Side-chain substitutions in a minibinder against a Bacteroidota type 11 methyltransferase

The site on this type 11 methyltransferase from Bacteroidota poses a problem of mixed chemistry. Its largely helical surface sets leucine, isoleucine and tyrosine side chains among amides, hydroxyls and carboxylates, so a binder must cover nonpolar groups without stranding polar ones away from water. The starting binder is a helical protein of 86 residues. All complexes described here are computed models, and every outcome is a prediction drawn from them rather than a measurement.

Target sequence, possibly one domain of the protein: MKTVKIFKTNVRNYKDVANIVTSLLIIYPSYKINFDLADGDNILRIEANQCEIDTDQIMQYMVSIGYSCEGIE

Starting binder, the initial lead: NLSPGEQERQFRQFQKIRKKFIKKFKKATTFEQKLKLGLEAVEEFSKVSKDKKILKNVIQLLLMKTISNKKERQAIFKAAAAKIDQ

Here is the predicted structure of the unmutated complex.
Amino acid sequence: MKTVKIFKTNVRNYKDVANIVTSLLIIYPSYKINFDLADGDNILRIEANQCEIDTDQIMQYMVSIGYSCEGIE
Amino acid sequence: NLSPGEQERQFRQFQKIRKKFIKKFKKATTFEQKLKLGLEAVEEFSKVSKDKKILKNVIQLLLMKTISNKKERQAIFKAAAAKIDQ
Repeated sequence: MKTVKIFKTNVRNYKDVANIVTSLLIIYPSYKINFDLADGDNILRIEANQCEIDTDQIMQYMVSIGYSCEGIE
Repeated sequence: NLSPGEQERQFRQFQKIRKKFIKKFKKATTFEQKLKLGLEAVEEFSKVSKDKKILKNVIQLLLMKTISNKKERQAIFKAAAAKIDQ
């Protein structure tokens, strides 16, 4: 079963995107992660196969490093 | 500025360290044990990458995955971040 979570963030540049995605994949290597800054929506998409997404931990992490992070799916 | 092959090797080295410390944190029961593990993890991750932002991000995520108590996580992260900045 695939689980998908979508987050709206205020991440604004691709260097920060790269650092966030790399760090997330190091700790959550089974997640499929896409981070899209197109159209200014700054969307983080996480897909997990046959496991749950640590949604609260990820949102708290994003806030702790200085970004807003709000689930929209 | 790593090549794709170097990036993949670095990622696999991080994965080995992650697996080791998740297992170790599962056995830790006291704050002092968890603090020691957090500082050891910094030392080992630092052998793989010198990028301080990546190190702080990885350590913070590792602590959030392994330690449920927020006060313990914050205290350990403060010490870990200070070690990274040395």

The first variant is F11N/N57L. In the starting binder, Phe11 on helix 1 rests against target Leu25 and Ile26, while Asn57 on helix 3 touches target Ser23 and hydrogen-bonds to target Tyr61. The pair ranks far worse than the start and cannot be placed reliably on the target. Loss of either nonpolar cover or the hydrogen bond could be responsible.

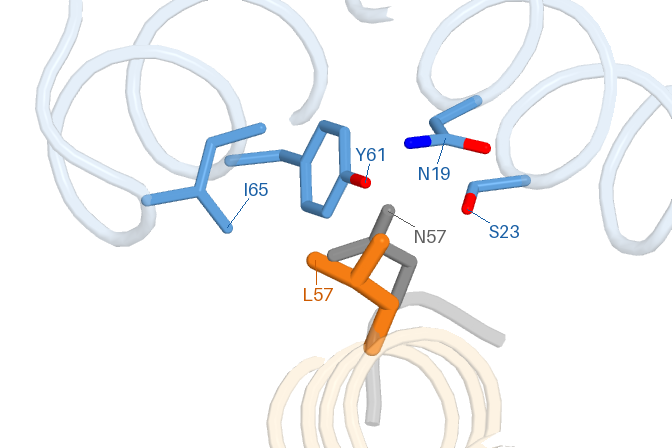
N57L near target Asn19, Ser23, Tyr61 and Ile65, with the old side chain gray, the new one orange and target residues blue. These views use one predicted model apiece and draw its polar contacts as dashes; a bond that most other predictions lack is treated as absent in the text.

R18E reverses a charge on binder helix 1, where Arg18 lies against target Ile27 and Pro29 and hydrogen-bonds to the Ile27 backbone. The substitution is predicted to diminish binding sharply, and no dependable pose emerges. Glutamate cannot donate a hydrogen bond to a backbone carbonyl, which may explain the loss.

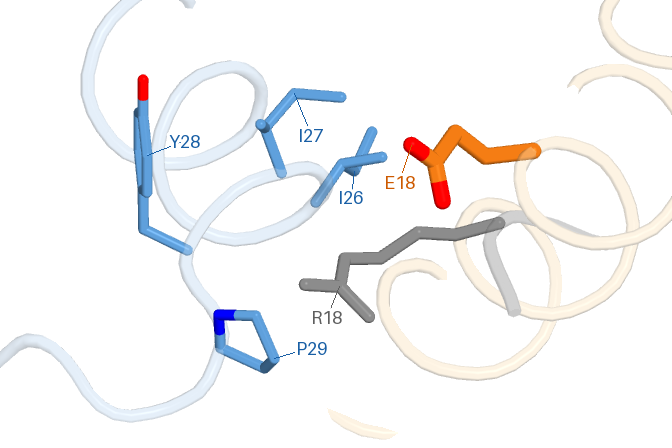
R18E beside target Ile26, Ile27, Tyr28 and Pro29.

R18Y puts an aromatic ring in place of the same arginine, next to target Ile27 and Pro29. This variant ranks worse than the current lead, and its placement is uncertain. Tyrosine avoids the negative charge of glutamate, but its rigid ring probably cannot position a donor as the flexible arginine does.

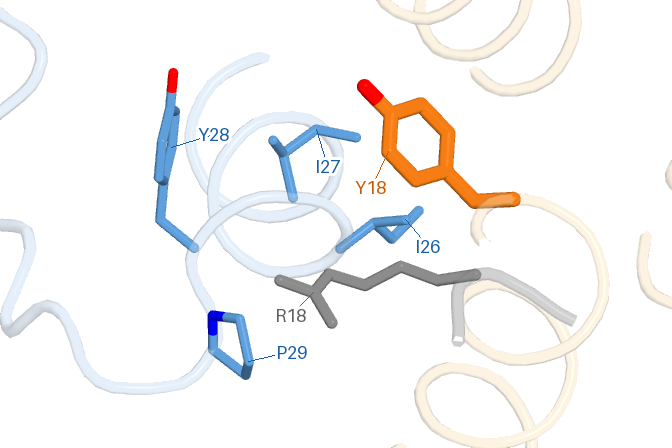
R18Y with target residues Ile26 through Pro29.

Q15V/V58R alters two binder helices. Gln15 touches target Ile26 and Pro29 and hydrogen-bonds to the Ile26 backbone, while Val58 meets target Ser23 and Ile26. The variant is expected to be a much weaker binder, and the model settles on no clear arrangement. A long, charged arginine may fit poorly where valine sat, although the loss of the glutamine could also matter.

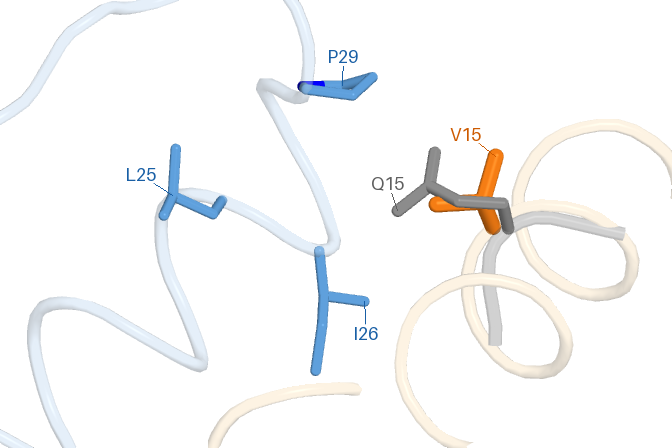
Q15V near target Leu25, Ile26 and Pro29, with the variant overlaid on the earlier design's pose.

I54L exchanges isomers on binder helix 3, where Ile54 contacts target Asn19. The modelled interaction gets stronger, and this variant becomes the current lead. Leu54 reaches target Thr22 as well as Asn19. Binder Asn57 and Gln60 gain packing against target Ile65 and Ser64, respectively, and the backbone of binder Met64 hydrogen-bonds to target Gln57. Meanwhile, binder Gln15, Arg18 and Asn57 lose their original hydrogen bonds. Moving the side-chain branch outward may seat the helix well enough to outweigh those losses.

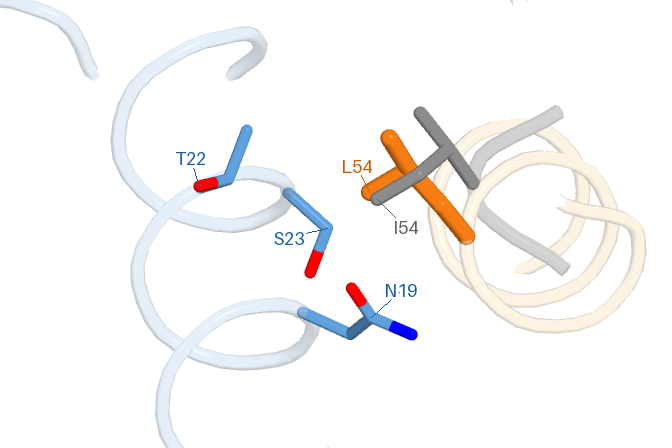
I54L beside target Asn19, Thr22 and Ser23.

N57K/L61P is built on this new lead, in which binder Asn57 touches target Ile65 and binder Leu61 sits among target Leu24, Ile27, Tyr28 and Tyr61. It ranks far worse and yields no trustworthy complex. Proline probably distorts helix 3 while removing nonpolar contact, but its effect cannot be separated from that of the lysine.

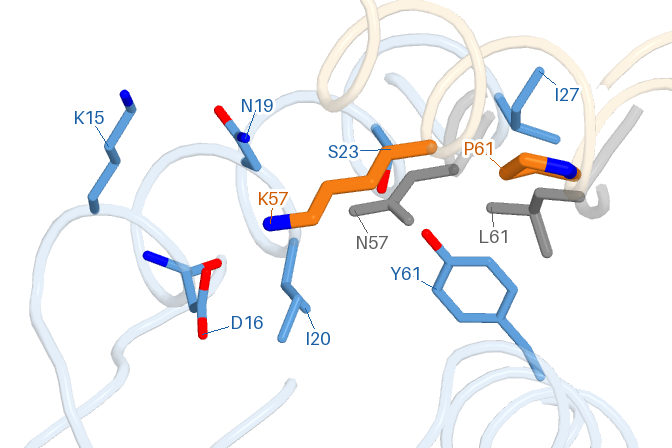
N57K/L61P overlaid on the earlier design's pose, near target residues including Asn19, Ser23, Ile27 and Tyr61.

F11E replaces the binder ring that covers target Leu25 and Ile26 with a carboxylate. Predicted binding diminishes. Glu11 only grazes target Thr22, which suggests that a charged group is a poor partner for these aliphatic side chains.

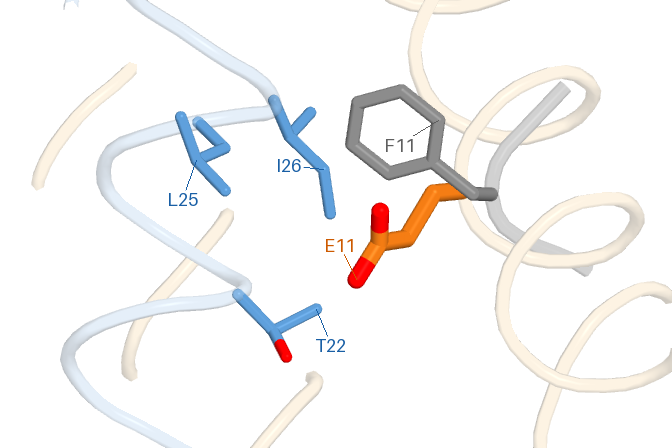
F11E with target Thr22, Leu25 and Ile26.

L54H introduces an imidazole where binder Leu54 meets target Asn19 and Thr22. The modelled interaction gets much weaker, leaving the binder's position unresolved. Although both neighbors are polar, their carbon atoms may pack better against leucine than against a flat, polar ring.

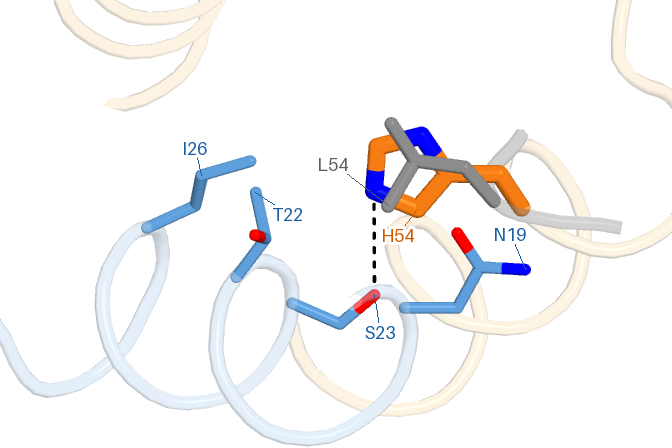
L54H near target Asn19, Thr22, Ser23 and Ile26.

L61M keeps a nonpolar side chain at the binder position surrounded by target Leu24, Ile27, Tyr28 and Tyr61. It ranks far worse than the current lead. With no reliable pose, contacts cannot explain the drop, but hydrophobicity alone appears insufficient here, and the more flexible methionine may cost more to hold in place.

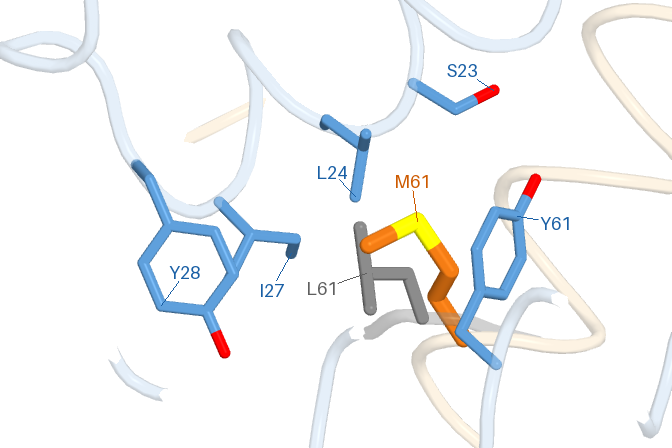
L61M among target Ser23, Leu24, Ile27, Tyr28 and Tyr61.

M64V shortens binder Met64, which lies against target Gln57, Gln60 and Tyr61 and hydrogen-bonds to that Gln57 through its own backbone. The substitution is predicted to boost binding greatly and joins I54L in the current lead. Val64 retains packing with target Gln57 and Tyr61. Next to it, binder Lys65 gains contact with target Tyr28 and a salt bridge to target Asp54, and binder Arg18 moves its hydrogen bond from the backbone of target Ile26 to that of Ile27. The compact valine plausibly helps by letting nearby residues settle against the target.

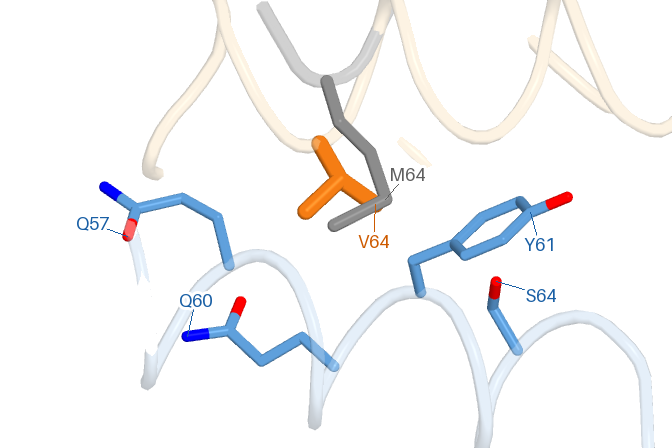
M64V beside target Gln57, Gln60, Tyr61 and Ser64.

L61W places an indole where binder Leu61 contacts target Leu24, Ile27, Tyr28 and Tyr61. A much weaker binder is expected, and no convincing docked arrangement results. Tryptophan is probably too large for the space between these residues.

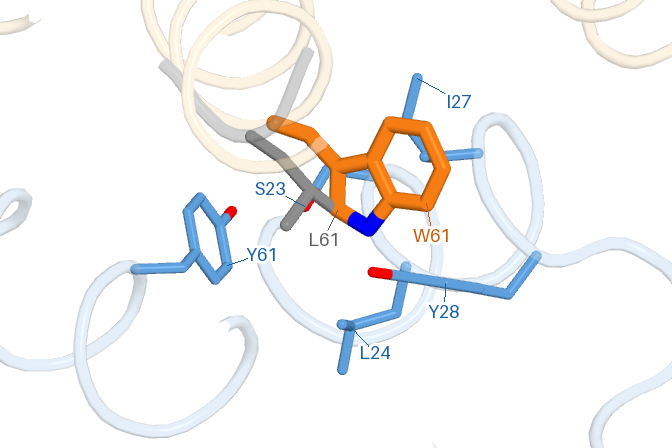
L61W superimposed on the earlier design's pose, with target Ser23, Leu24, Ile27, Tyr28 and Tyr61.

R18F/K65W makes two basic binder residues aromatic. Arg18 touches target Ile27 and hydrogen-bonds to its backbone, while Lys65 lies along target Ile27 and Tyr28 and pairs with target Asp54. The variant ranks far worse. Both rings find partners, Phe18 with target Ile26 and Ile27 and Trp65 with target Ile27 and Tyr28, but the hydrogen bond and salt bridge disappear, and binder Val58, Leu61 and Val64 each lose some packing. New hydrogen bonds to target Tyr61 and Ser64 apparently do not compensate.

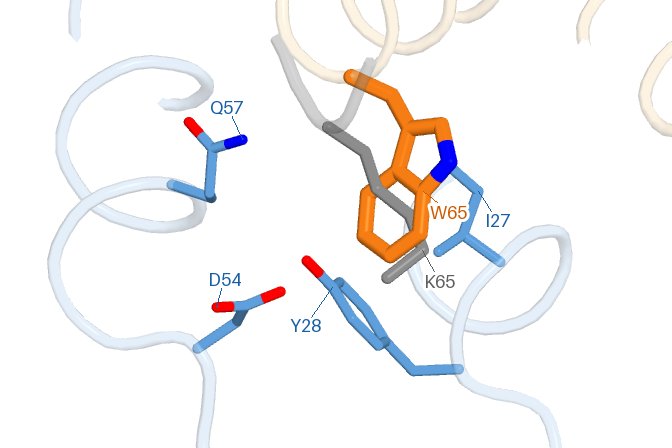
K65W near target Ile27, Tyr28, Asp54 and Gln57.

V58A/K65M trims the binder valine facing target Ser23 and Ile26 and replaces the lysine paired with target Asp54. Together they are predicted to diminish binding severely, and the complex is poorly defined. Reduced packing, the missing charge or both may account for this.

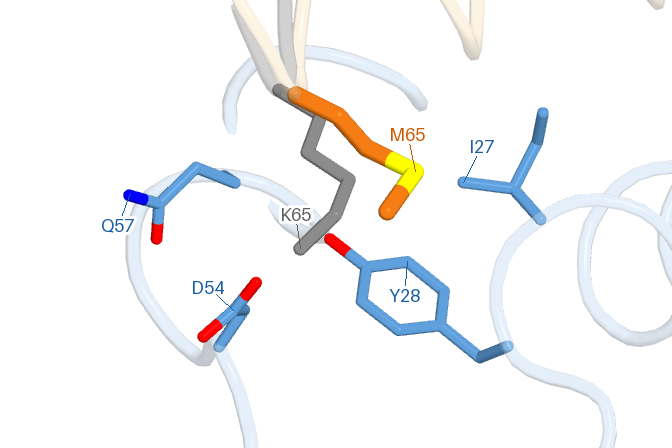
K65M laid onto the earlier design's pose, beside target Ile27, Tyr28, Asp54 and Gln57.

L61K brings a positive charge to the binder position enclosed by target Leu24, Ile27, Tyr28 and Tyr61. The modelled interaction becomes far weaker. The binder shifts, with Lys61 touching target Tyr28 and forming a salt bridge to target Asp54. Helix 1 picks up new contacts, but binder Arg18 leaves target Ile27 and binder Lys53 loses its salt bridge to target Asp16. Satisfying the new charge seems to come at the expense of the wider interface.

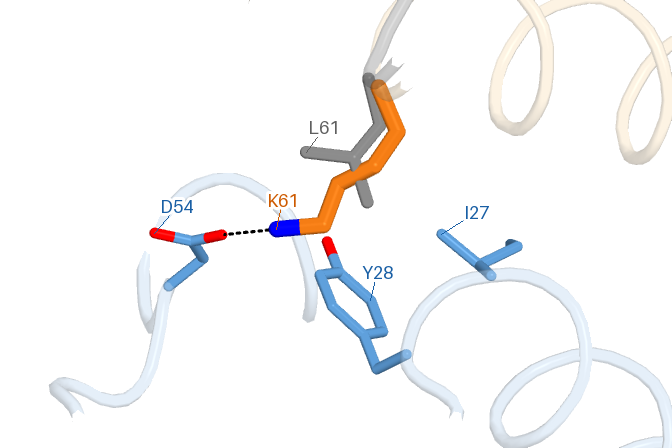
L61K with target Ile27, Tyr28 and Asp54, the earlier binder overlaid on the variant's pose.

L61F/K65Y changes both the binder leucine in that nonpolar cluster and the lysine that bridges to target Asp54. The ranking is essentially unchanged, and the current lead is retained. Phe61 contacts target Ser23, Leu24, Ile27, Tyr61 and Ile65, whereas Tyr65 merely brushes target Gln57 and Tyr61. Binder Arg18 redirects its hydrogen bond to target Tyr61, and binder Val58 loses its packing. The phenyl ring may offset the lost interactions, though neither substitution is tested alone.

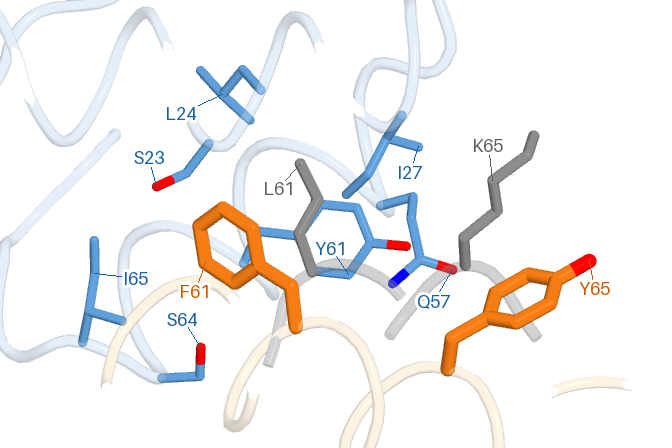
L61F/K65Y among target Ser23, Leu24, Ile27, Gln57, Tyr61, Ser64 and Ile65.

L62A truncates a leucine on binder helix 3 that leans against target Ile27. Predicted binding stays about level, and the substitution is not carried forward. Ala62 scarcely reaches Ile27 and binder Arg18 loses its hydrogen bond there, but binder Gln15 gains hydrogen bonds to the backbone of target Leu25 and Ile26. These changes may roughly cancel.

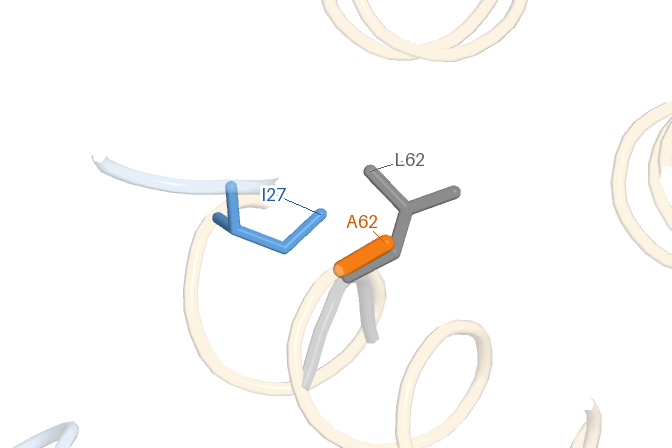
L62A next to target Ile27.

D51K/L54F combines a charge reversal at binder Asp51, a loop residue in marginal contact with target Asn19, with a ring in place of binder Leu54, which meets target Asn19 and Thr22. The variant ranks far worse and has no well-supported pose. A poor fit for rings at position 54 would agree with L54H, but the loop change may contribute.

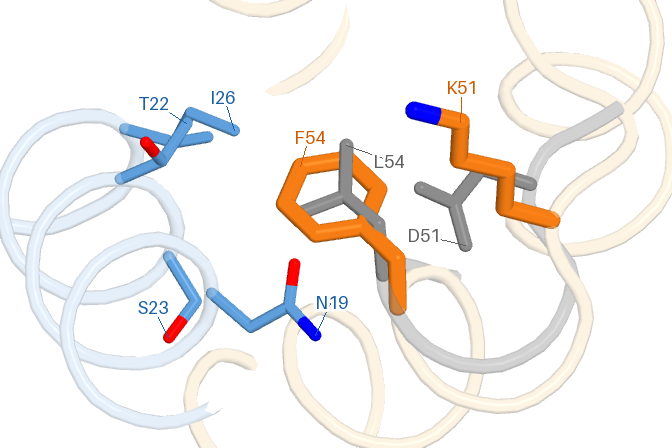
D51K/L54F near target Asn19, Thr22, Ser23 and Ile26.

D51H/L61W changes the same loop aspartate near target Asn19, along with the binder leucine that contacts target Leu24, Ile27, Tyr28 and Tyr61. It is expected to be a much weaker binder, and its placement is uncertain. L61W alone behaves similarly, so tryptophan is a sufficient explanation, and histidine offers no evident rescue.

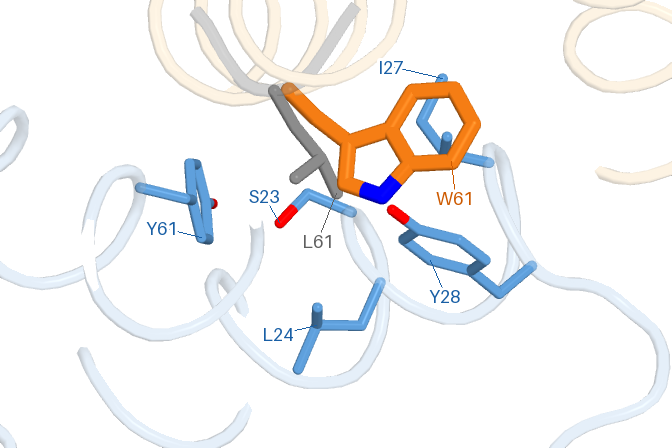
L61W among target Ser23, Leu24, Ile27, Tyr28 and Tyr61, with the variant overlaid on the earlier design's pose.

F11L/F14L makes two aromatic residues on binder helix 1 aliphatic. Phe11 covers target Leu25 and Ile26, and Phe14 also rests on Ile26. The modelled interaction gets much stronger, making this variant the current lead. Both leucines contact target Ile26, and binder Gln15 gains a hydrogen bond to the backbone of target Leu25 plus packing against target Ile26 and Pro29. Binder Val64 loses contact with target Tyr61. Smaller nonpolar side chains may let helix 1 fit more closely, although neither substitution can be credited separately.

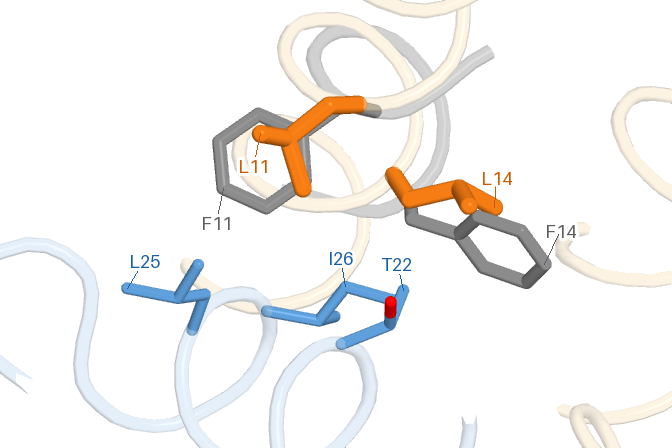
F11L/F14L beside target Thr22, Leu25 and Ile26.

The best design overall carries F11L/F14L/I54L/M64V. It ranks far better than the starting binder, and its interface is predicted with confidence.

Final binder: NLSPGEQERQLRQLQKIRKKFIKKFKKATTFEQKLKLGLEAVEEFSKVSKDKKLLKNVIQLLLVKTISNKKERQAIFKAAAAKIDQ

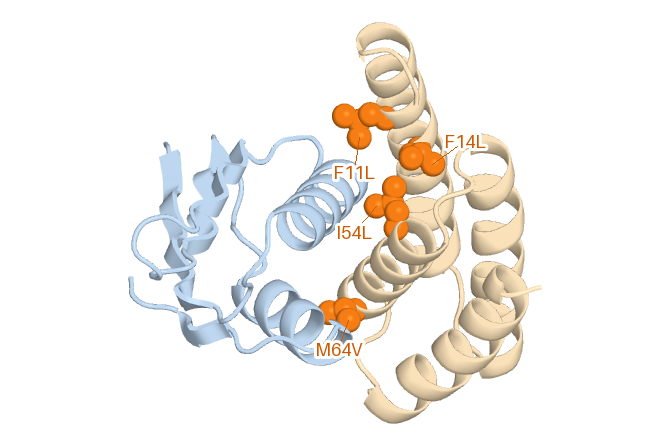
The whole final complex, with the target pale blue, the binder pale orange and the side chains that differ from the start as orange spheres.

The predictions favor a binder that covers the target's nonpolar stretch from Leu24 to Tyr28 with moderately sized hydrophobic side chains from helices 1 and 3. Binder Leu11, Leu14 and Val58 gather around target Ile26, and binder Leu61 fills the space among target Leu24, Ile27, Tyr28 and Tyr61. Shape matters on either side of this core, with leucine preferred over isoleucine at binder position 54 and valine over methionine at 64, while position 62 tolerates alanine. The favored design also keeps its polar attachments: binder Gln15 and Arg18 hydrogen-bond to the target backbone, binder Gln60 and Arg73 to target Ser64 and Gln60, and binder Lys53 and Lys65 pair with target Asp16 and Asp54.

On the binder, the predictions disfavor glutamate at 11, glutamate or tyrosine at 18, histidine at 54, and methionine, tryptophan or lysine at 61. Phenylalanine at 61 is tolerated alongside Tyr65 but brings no gain. Proline at 61, phenylalanine at 54 and replacements of Asn57 or Val58 also call for caution, although the evidence against them comes only from paired substitutions.